Designing a nanobody against the UPF0102 protein DEP13_01820

A lone glutamate stands among the lysine, arginines and leucines of a helical stretch in DEP13_01820, a UPF0102 protein from Gammaproteobacteria. That stretch, a histidine-bearing loop and the neighbouring strands form the site for our binder, a 119-residue nanobody. No binding was measured; every structure and effect here comes from a prediction.

The target sequence: MLKAQLGKLAEREATRYLESQGLRMFVSNFSCKFGEIDLIMTANAQTLVFVEVRSRCEQVYGSALDTVTAGKQAKLKRTAELFLLARPRYQHFNCRFDVVGIQTNSKHPERITWIRNAV

The starting nanobody: EVQLVESGGGLVQPGGSLRLSCAASGFDLSRSAMSWVRQAPGKGLEWVSYITLFDVLTNYADSVKGRFTISRDNSKNTLYLQMNSLRAEDTASYYCARGGSNIEYLSVWGQGTLVTVSS

Structure prediction before any mutation:
């Protein structure tokens, strides 16, 4: 399976999972010249959740899925600011960044990891 | 139950300085855009300044550029407006609110603090 196809499958699975947890899809695959955000979702009243989806083929759990590099964090924050600058109605929303890790080679129940407020 | 409470207003002579505070509760101030807005006696609302989420991007109305500085202290969940070189035309009630420069989309308004600049 091509790498791009694996990435799209992981994003679809992350979307279904997060929706089952009460989030709603708002915008997917938002990009600008500074970076991109895989999923932008809403949670409860007036909260935007910016989601980074990561897929892994190995059964390695723990800190690698728990953190986003400082460089990626800066890009995510800049991209989110540009998203909001274009959308005045949402500028008063509370915002957070989440990470969803999906292990593609595992049937284990714990193969989806959701780290809230990871950035 | 989100709340904003302003303080630090008072009587000051022209050329003087004041520092306004806006204490936030019920939400993380650093995760939303924040604005200061003022209303002179008998006049409409005038947007004064905003600070964006995460990054230190700030913007000011032309009438206050170079004299006012917006900032925040995330450890105290508090927004500030440092006002220097005050003039009689700065006399107003000052409000903090959640959101950017478009007054129509501001939310979570404080009750305001009165600043009087008079000899």
């Amino acid at each position: 399976m091509l790498k791009a196809q694996l990435g799209k499958l992981a994003e679809r699975e992350a979307t279904r999972y997060l929706e089952s947890q009460g989030l709603r899809m708002f915008v997917s695959n938002f990009s600008c010249k500074f970076g991109e955000i895989d999923l932008i979702m809403t949670a409860n009243a007036q909260t935007l959740v910016f989601v980074e989806v990561r897929s892994r083929c190995e059964q390695v759990y723990g800190s690698a899925l728990d953190t986003v590099t400082a460089g990626k964090q800066a890009k995510l924050k800049r991209t989110a600011e540009l998203f909001l600058l274009a959308r005045p109605r949402y500028q008063h929303f509370n915002c957070r960044f989440d990470v969803v890790g999906i292990q593609t080679n595992s049937k284990h129940p714990e193969r989806i990891t959701w780290i809230r407020n990871a950035v | 139950e989100v709340q904003l409470v302003e303080s630090g207003g008072g009587l000051v002579q022209p050329g003087g300085s004041l520092r306004l505070s806006c204490a936030a509760s019920g939400f993380d101030l650093s995760r939303s855009a924040m604005s200061w807005v003022r209303q002179a006696p008998g006049k409409g609302l005038e947007w004064v300044s905003y600070i964006t989420l995460f990054d230190v991007l700030t913007n000011y109305a032309d009438s206050v550029k170079g004299r006012f500085t917006i900032s925040r202290d995330n450890s105290k969940n508090t927004l500030y407006l440092q006002m220097n070189s005050l003039r009689a035309e700065d006399t107003a009630s000052y409000y903090c609110a959640r959101g950017g420069s478009n007054i129509e989309y501001l939310s979570v308004w404080g009750q305001g603090t009165l600043v009087t600049v008079s000899s």

Numbering runs sequentially along each chain, without an antibody scheme. At the outset, the binder's CDR1 loop pairs with the target's strand at Cys95, CDR2 lies against the helix around Glu81, and CDR3 meets Pro88, Arg89 and His92. Each round makes substitutions in the binder and compares the result with the parent sequence, the best design so far.

We begin with Tyr105 to Glu in CDR3, which is expected to weaken binding. The tyrosine rests on the target's Pro88 and Arg89. Glutamate could in principle pair with that arginine, but the variant has no reliable placement on the target, so the cause remains unclear.

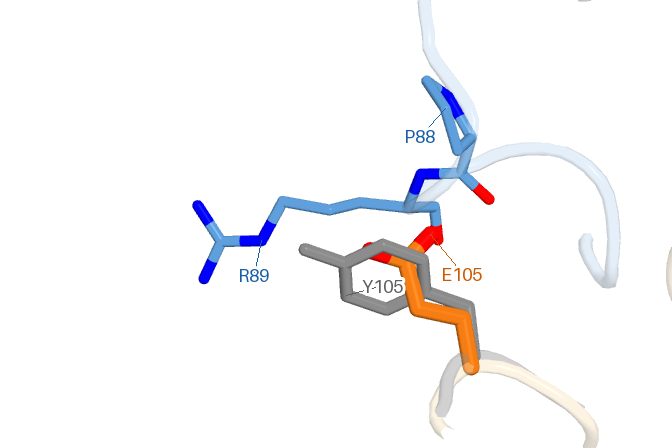
Tyr105 to Glu, overlaid on the parent's pose near Pro88 and Arg89, with the old side chain gray, the new one orange and target residues blue. Dashes in these pictures mark polar contacts in a single prediction; the discussion ignores those that don't recur across predictions.

Next come Ala33 to Leu, Thr52 to Lys and Gly99 to Gln, one in each CDR. Against the parent, this variant is predicted to bind more weakly. Thr52 lies against the target's Glu81, while Ala33 and Gly99 only graze its Gln91. All three side chains grow and the pose becomes uncertain, so we cannot single one out.

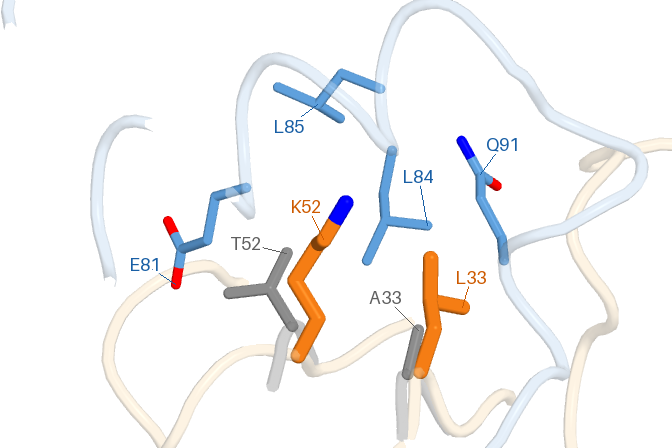
Thr52 to Lys and Ala33 to Leu, overlaid on the parent's pose beside target Glu81, Leu84, Leu85 and Gln91.

For Arg98 to His in CDR3, the verdict is a predicted loss. Arginine rests on the target's His92 and hydrogen-bonds to that residue's backbone and to Gln46. The shorter histidine may lack the reach, though no dependable pose emerges to confirm this.

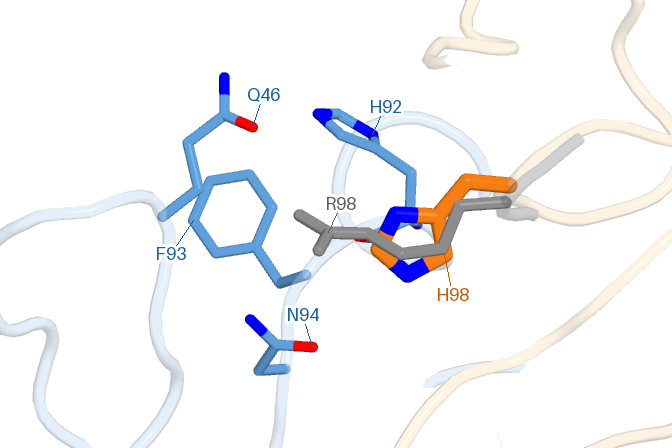
Arg98 to His near target Gln46, His92, Phe93 and Asn94.

Leu57 to Tyr, Tyr105 to Val and Ser107 to Thr together are expected to weaken binding. In the parent, Leu57 in CDR2 brushes the target's Glu81, Tyr105 covers Pro88 and Arg89, and Ser107 in CDR3 hydrogen-bonds to His92. The variant's placement is too uncertain to show which contacts suffer.

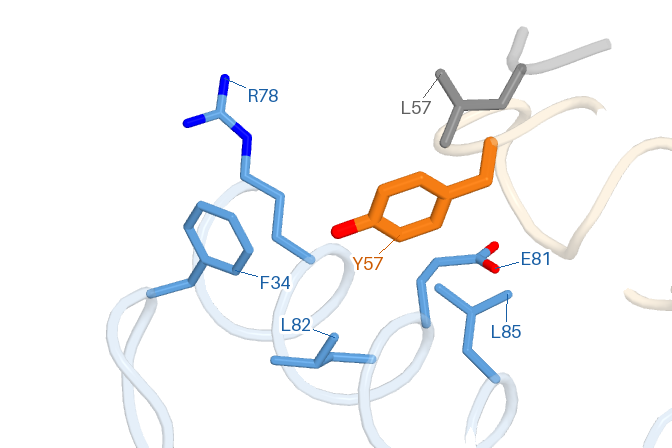
Leu57 to Tyr near target Arg78, Glu81, Leu82 and Leu85.

Now take Ala33 to Leu alone, in CDR1. This variant is predicted to bind far more tightly than the parent. Leucine settles against the target's Gln91, which alanine hardly reaches, and the binder's Arg31 backbone and Ser32 gain hydrogen bonds to Asn94. The larger nonpolar group probably fills spare room and steadies the loop. The earlier loss with this substitution thus seems to involve Lys52, Gln99 or both. The Leu33 variant becomes the parent sequence.

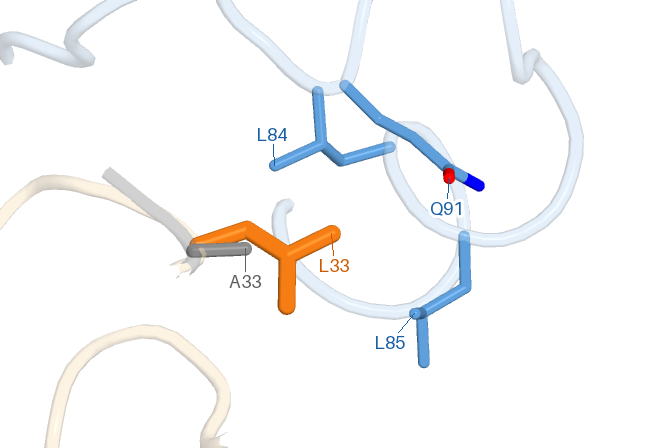
Ala33 to Leu beside target Leu84, Leu85 and Gln91.

For Phe54 to Val and Val56 to Trp in CDR2, with Tyr105 to Asn, the verdict is a large predicted loss. Phe54 touches the target's Lys77 and Phe97; valine keeps Lys77 and gains packing and a backbone hydrogen bond with Glu81, but misses Phe97. Trp56 gives up valine's contact with Glu81, and the binder's Arg31 loses its bond to Asn94. Asn105 still meets Pro88 and Arg89. Lost aromatic packing is one plausible cause among several.

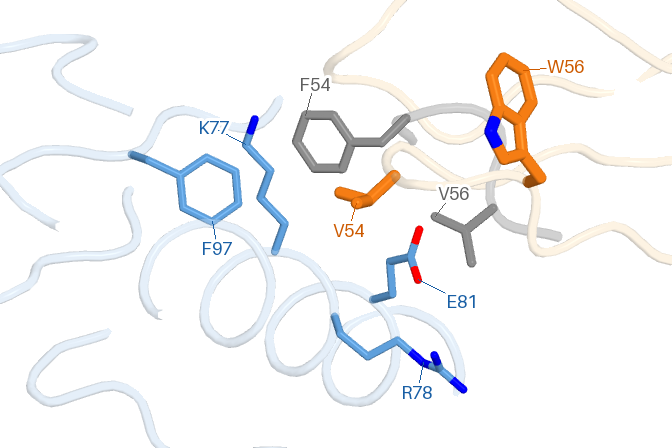
Phe54 to Val and Val56 to Trp near target Lys77, Arg78, Glu81 and Phe97.

Phe54 to Leu, Val56 to His and Ser107 to Leu are expected to weaken binding. Leu54 trades the target's Lys77 and Phe97 for Arg78 and Glu81, and His56 finds no steady partner. Leu107 touches His92 but has no hydroxyl to bond with it. New hydrogen bonds from the binder's Arg98 and Tyr105 apparently do not compensate. Both replacements for Phe54 miss Phe97, which is suggestive, but neither is tested alone.

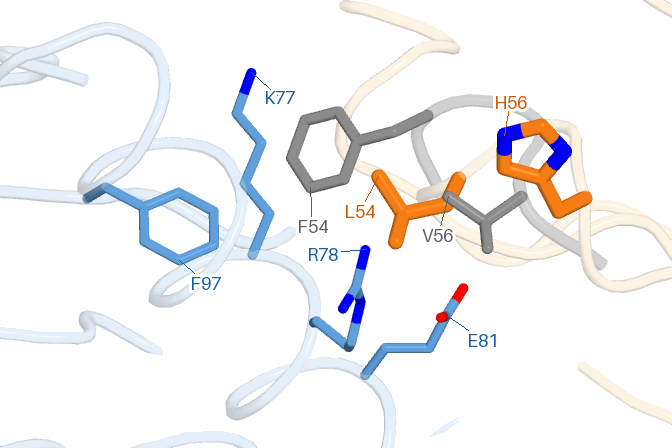
Phe54 to Leu and Val56 to His near target Lys77, Arg78, Glu81 and Phe97.

With Arg98 to Leu, the comparison with the parent points to weaker predicted binding. Leucine still touches the target's His92 but cannot donate arginine's hydrogen bond to its backbone. The bonds from the binder's Ser107 to His92 and Arg31 to Asn94 also go, although the Tyr105 backbone gains one to His92. Taken with the histidine result, this suggests the position needs a long hydrogen-bond donor.

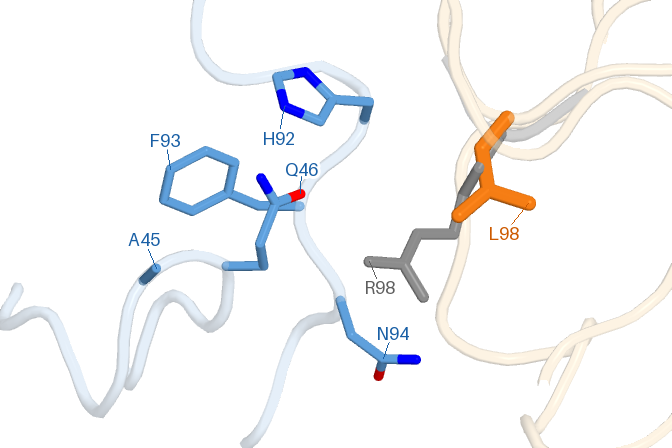
Arg98 to Leu near target Gln46, His92, Phe93 and Asn94.

The verdict on Tyr105 to His is a large predicted loss. Histidine keeps the contacts with the target's Pro88 and Arg89 and adds a backbone hydrogen bond to His92, while the binder's Ser107 loses its own. The previous two rounds show the same exchange, so the serine's bond may be the more useful, but this hardly explains so large a drop.

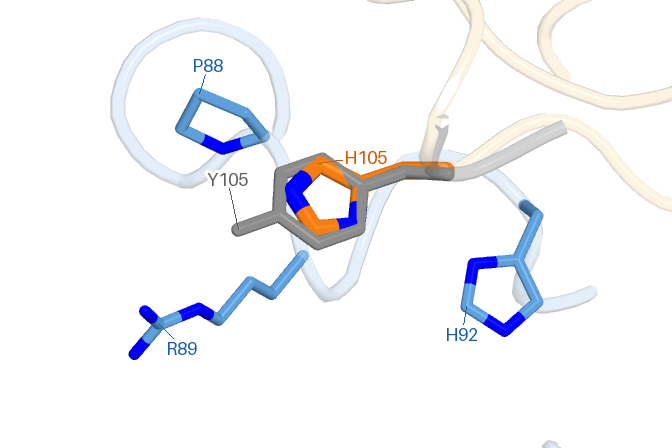
Tyr105 to His beside target Pro88, Arg89 and His92.

Asn102 to Ala in CDR3 is expected to leave binding about as it is. Either residue only skims the target's Pro88, so the amide probably contributes little. The parent keeps Asn102.

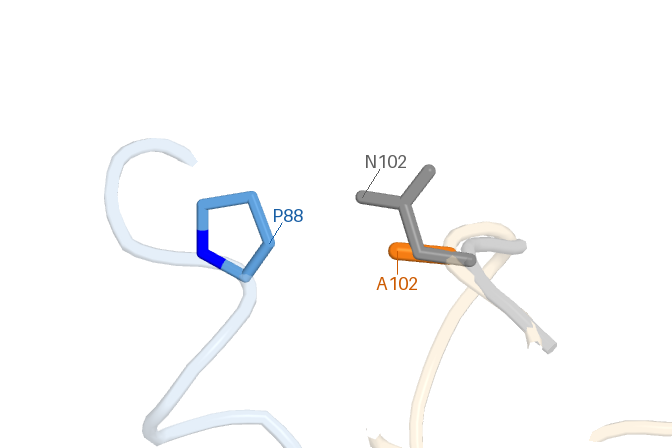
Asn102 to Ala near target Pro88.

Set Asp55 to Leu, in CDR2, against the parent, and the variant is predicted to bind more tightly. Aspartate has no lasting target contact. Leucine lies against the target's Arg78 and Glu81, and the backbones of binder residues 54 and 55 both gain hydrogen bonds to Glu81. Removing a negative charge may let the loop approach the glutamate, while leucine suits the nonpolar stems of these charged side chains. Leu55 is carried forward.

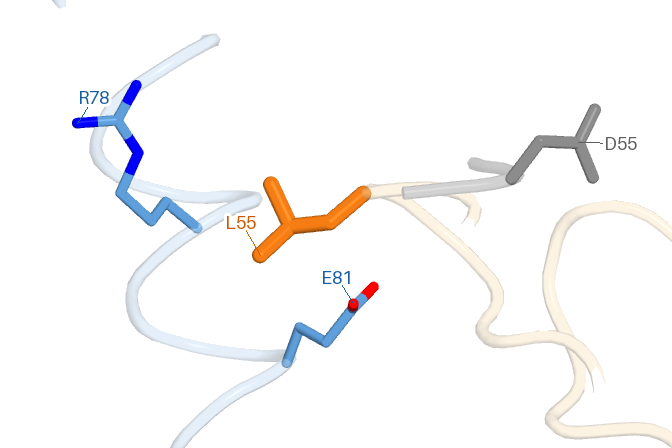
Asp55 to Leu beside target Arg78 and Glu81, with the old binder overlaid on the new pose.

For Leu29 to Ile and Met34 to Ser in CDR1, with Leu53 to Val in CDR2, the verdict is a predicted gain. Positions 29 and 34 make no steady target contact before or after. Val53 keeps leucine's contact with the target's Leu84, drops Cys95, and replaces packing against Glu81 with a backbone hydrogen bond. CDR1 rearranges its contacts too: Leu33 pairs backbones with the target's Gln91, Ser32 meets His92 and Arg31 bonds to Asn117, while bonds to Asn94 and Val119 disappear. The loops may sit better, but the credit belongs to the three together, and all enter the parent sequence.

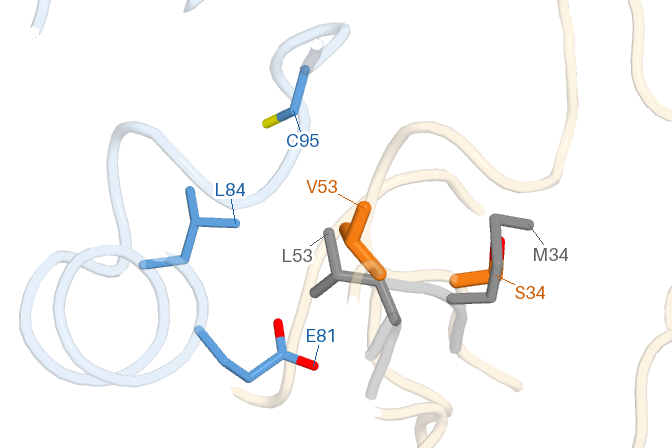
Leu53 to Val and Met34 to Ser, shown with target Glu81, Leu84 and Cys95.

Arg31 to Asn in CDR1 is expected to leave binding essentially unchanged. Arginine's contacts with the target's Asn94 and Asn117 vanish, as does the binder's Ser32 contact with His92, but the backbone pairing with Cys95 survives. The main chain seems to matter more than the arginine side chain. The parent stands.

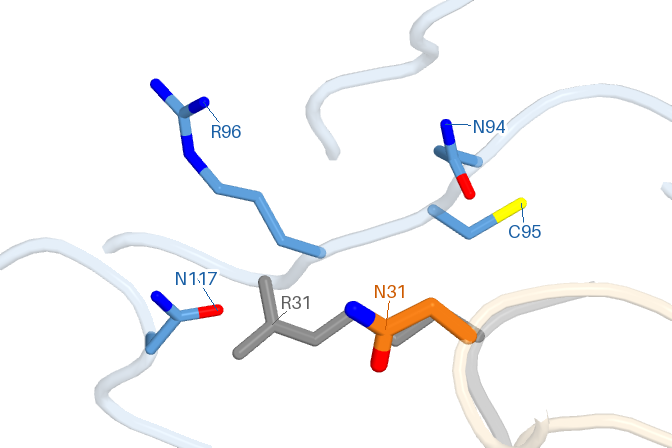
Arg31 to Asn near target Asn94, Cys95, Arg96 and Asn117.

With Tyr105 to Phe, variant and parent are predicted to bind about equally. Both rings rest on the target's Pro88 and Arg89, so the hydroxyl appears dispensable. Tyr105 stays.

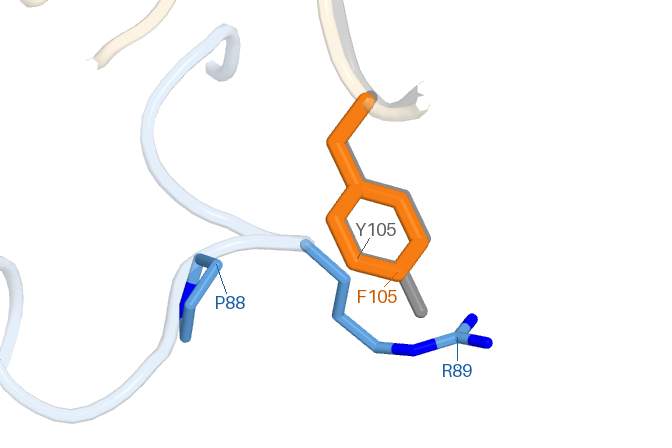
Tyr105 to Phe beside target Pro88 and Arg89.

For Arg31 to Tyr, Thr52 to Asn and Gly99 to His, the verdict is a large predicted loss. In the parent, Arg31 pairs with the target's Cys95, Thr52 hydrogen-bonds to Glu81, and Gly99 grazes Gln91 and His92. The variant has no trustworthy pose. As in the second round, positions 52 and 99 both grow, so crowding is possible, though Tyr31 could also contribute.

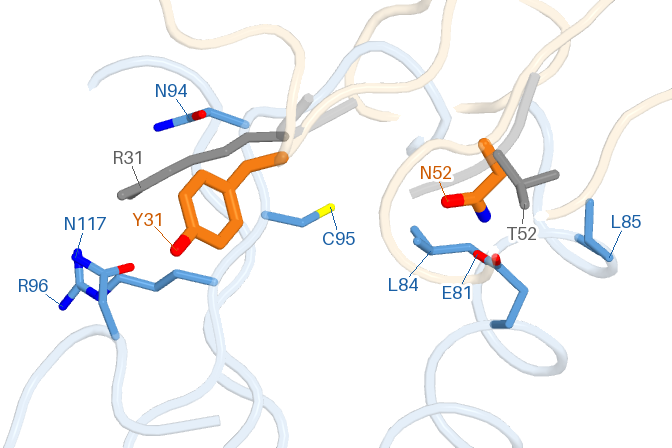
Arg31 to Tyr and Thr52 to Asn, overlaid on the parent's pose near target Glu81, Asn94, Cys95 and Asn117.

Tyr105 to Asp is expected to leave binding much as it is, and the parent is retained. Aspartate still touches the target's Pro88 and Arg89, so a ring is evidently not essential. The contacts do not explain why it is tolerated when glutamate and histidine are not, although those were tried in earlier parents.

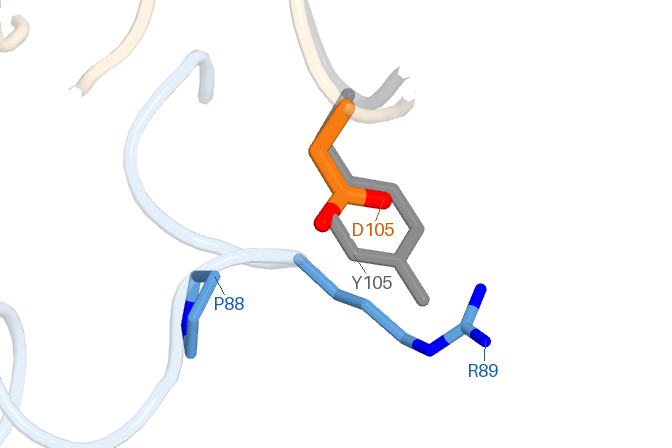
Tyr105 to Asp beside target Pro88 and Arg89.

Compare Val53 to Tyr with the parent, and the variant is predicted to bind far more weakly. Tyrosine reaches the target's Cys95 but loses valine's packing on Leu84 and backbone bond to Glu81. The binder's Tyr50 also leaves Leu85, and Ser32 leaves His92. A position that accommodates leucine or valine probably lacks room for this ring.

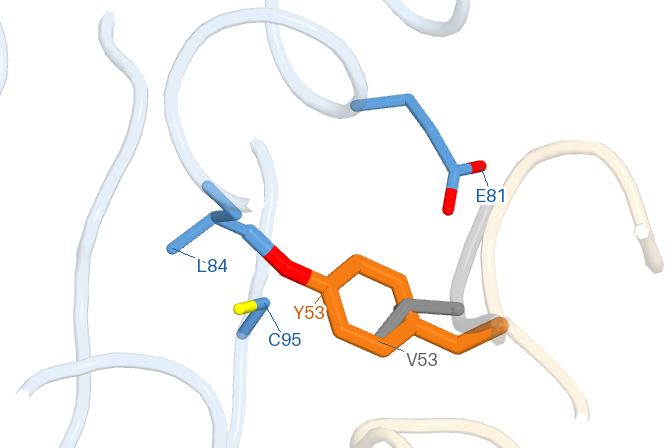
Val53 to Tyr near target Glu81, Leu84 and Cys95.

The best design therefore carries Leu29 to Ile, Ala33 to Leu, Met34 to Ser, Leu53 to Val and Asp55 to Leu. It has a confidently modelled interface and is predicted to bind far better than the start.

Its sequence: EVQLVESGGGLVQPGGSLRLSCAASGFDISRSLSSWVRQAPGKGLEWVSYITVFLVLTNYADSVKGRFTISRDNSKNTLYLQMNSLRAEDTASYYCARGGSNIEYLSVWGQGTLVTVSS

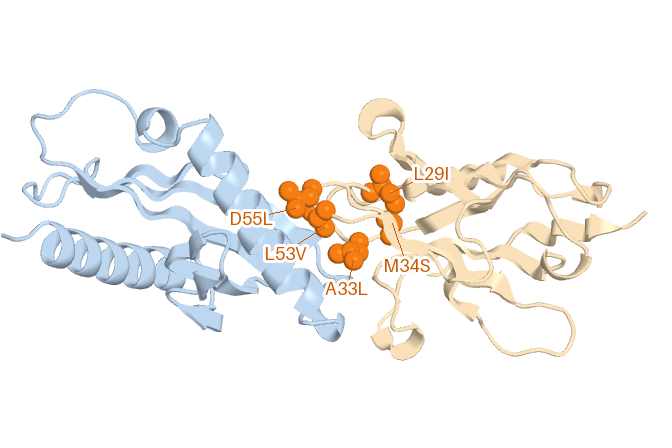
The final complex, with the target pale blue, the binder pale orange and side chains that differ from the start as orange spheres.

What does this target want from a binder? The predictions favor a CDR2 that surrounds the target's Glu81 with hydrogen bonds, from Thr52 and the backbones of residues 53 to 55. That means a compact aliphatic residue at 53 and leucine over aspartate at 55. They also support keeping Phe54, which nestles among the target's Phe50, Ala80, Leu84, Cys95 and Phe97.

In CDR1 they favor leucine at 33 against the target's Gln91, and backbone pairing from 31 to Cys95. In CDR3 they favor arginine at 98, and probably serine at 107, as hydrogen-bond partners for His92. Position 105 accepts tyrosine, phenylalanine or aspartate, and 102 seems to matter little. The predictions argue against tyrosine at 53, histidine or leucine at 98, and histidine or glutamate at 105. Larger residues at 52, 56 and 99 also look risky, though they are tested only in combination.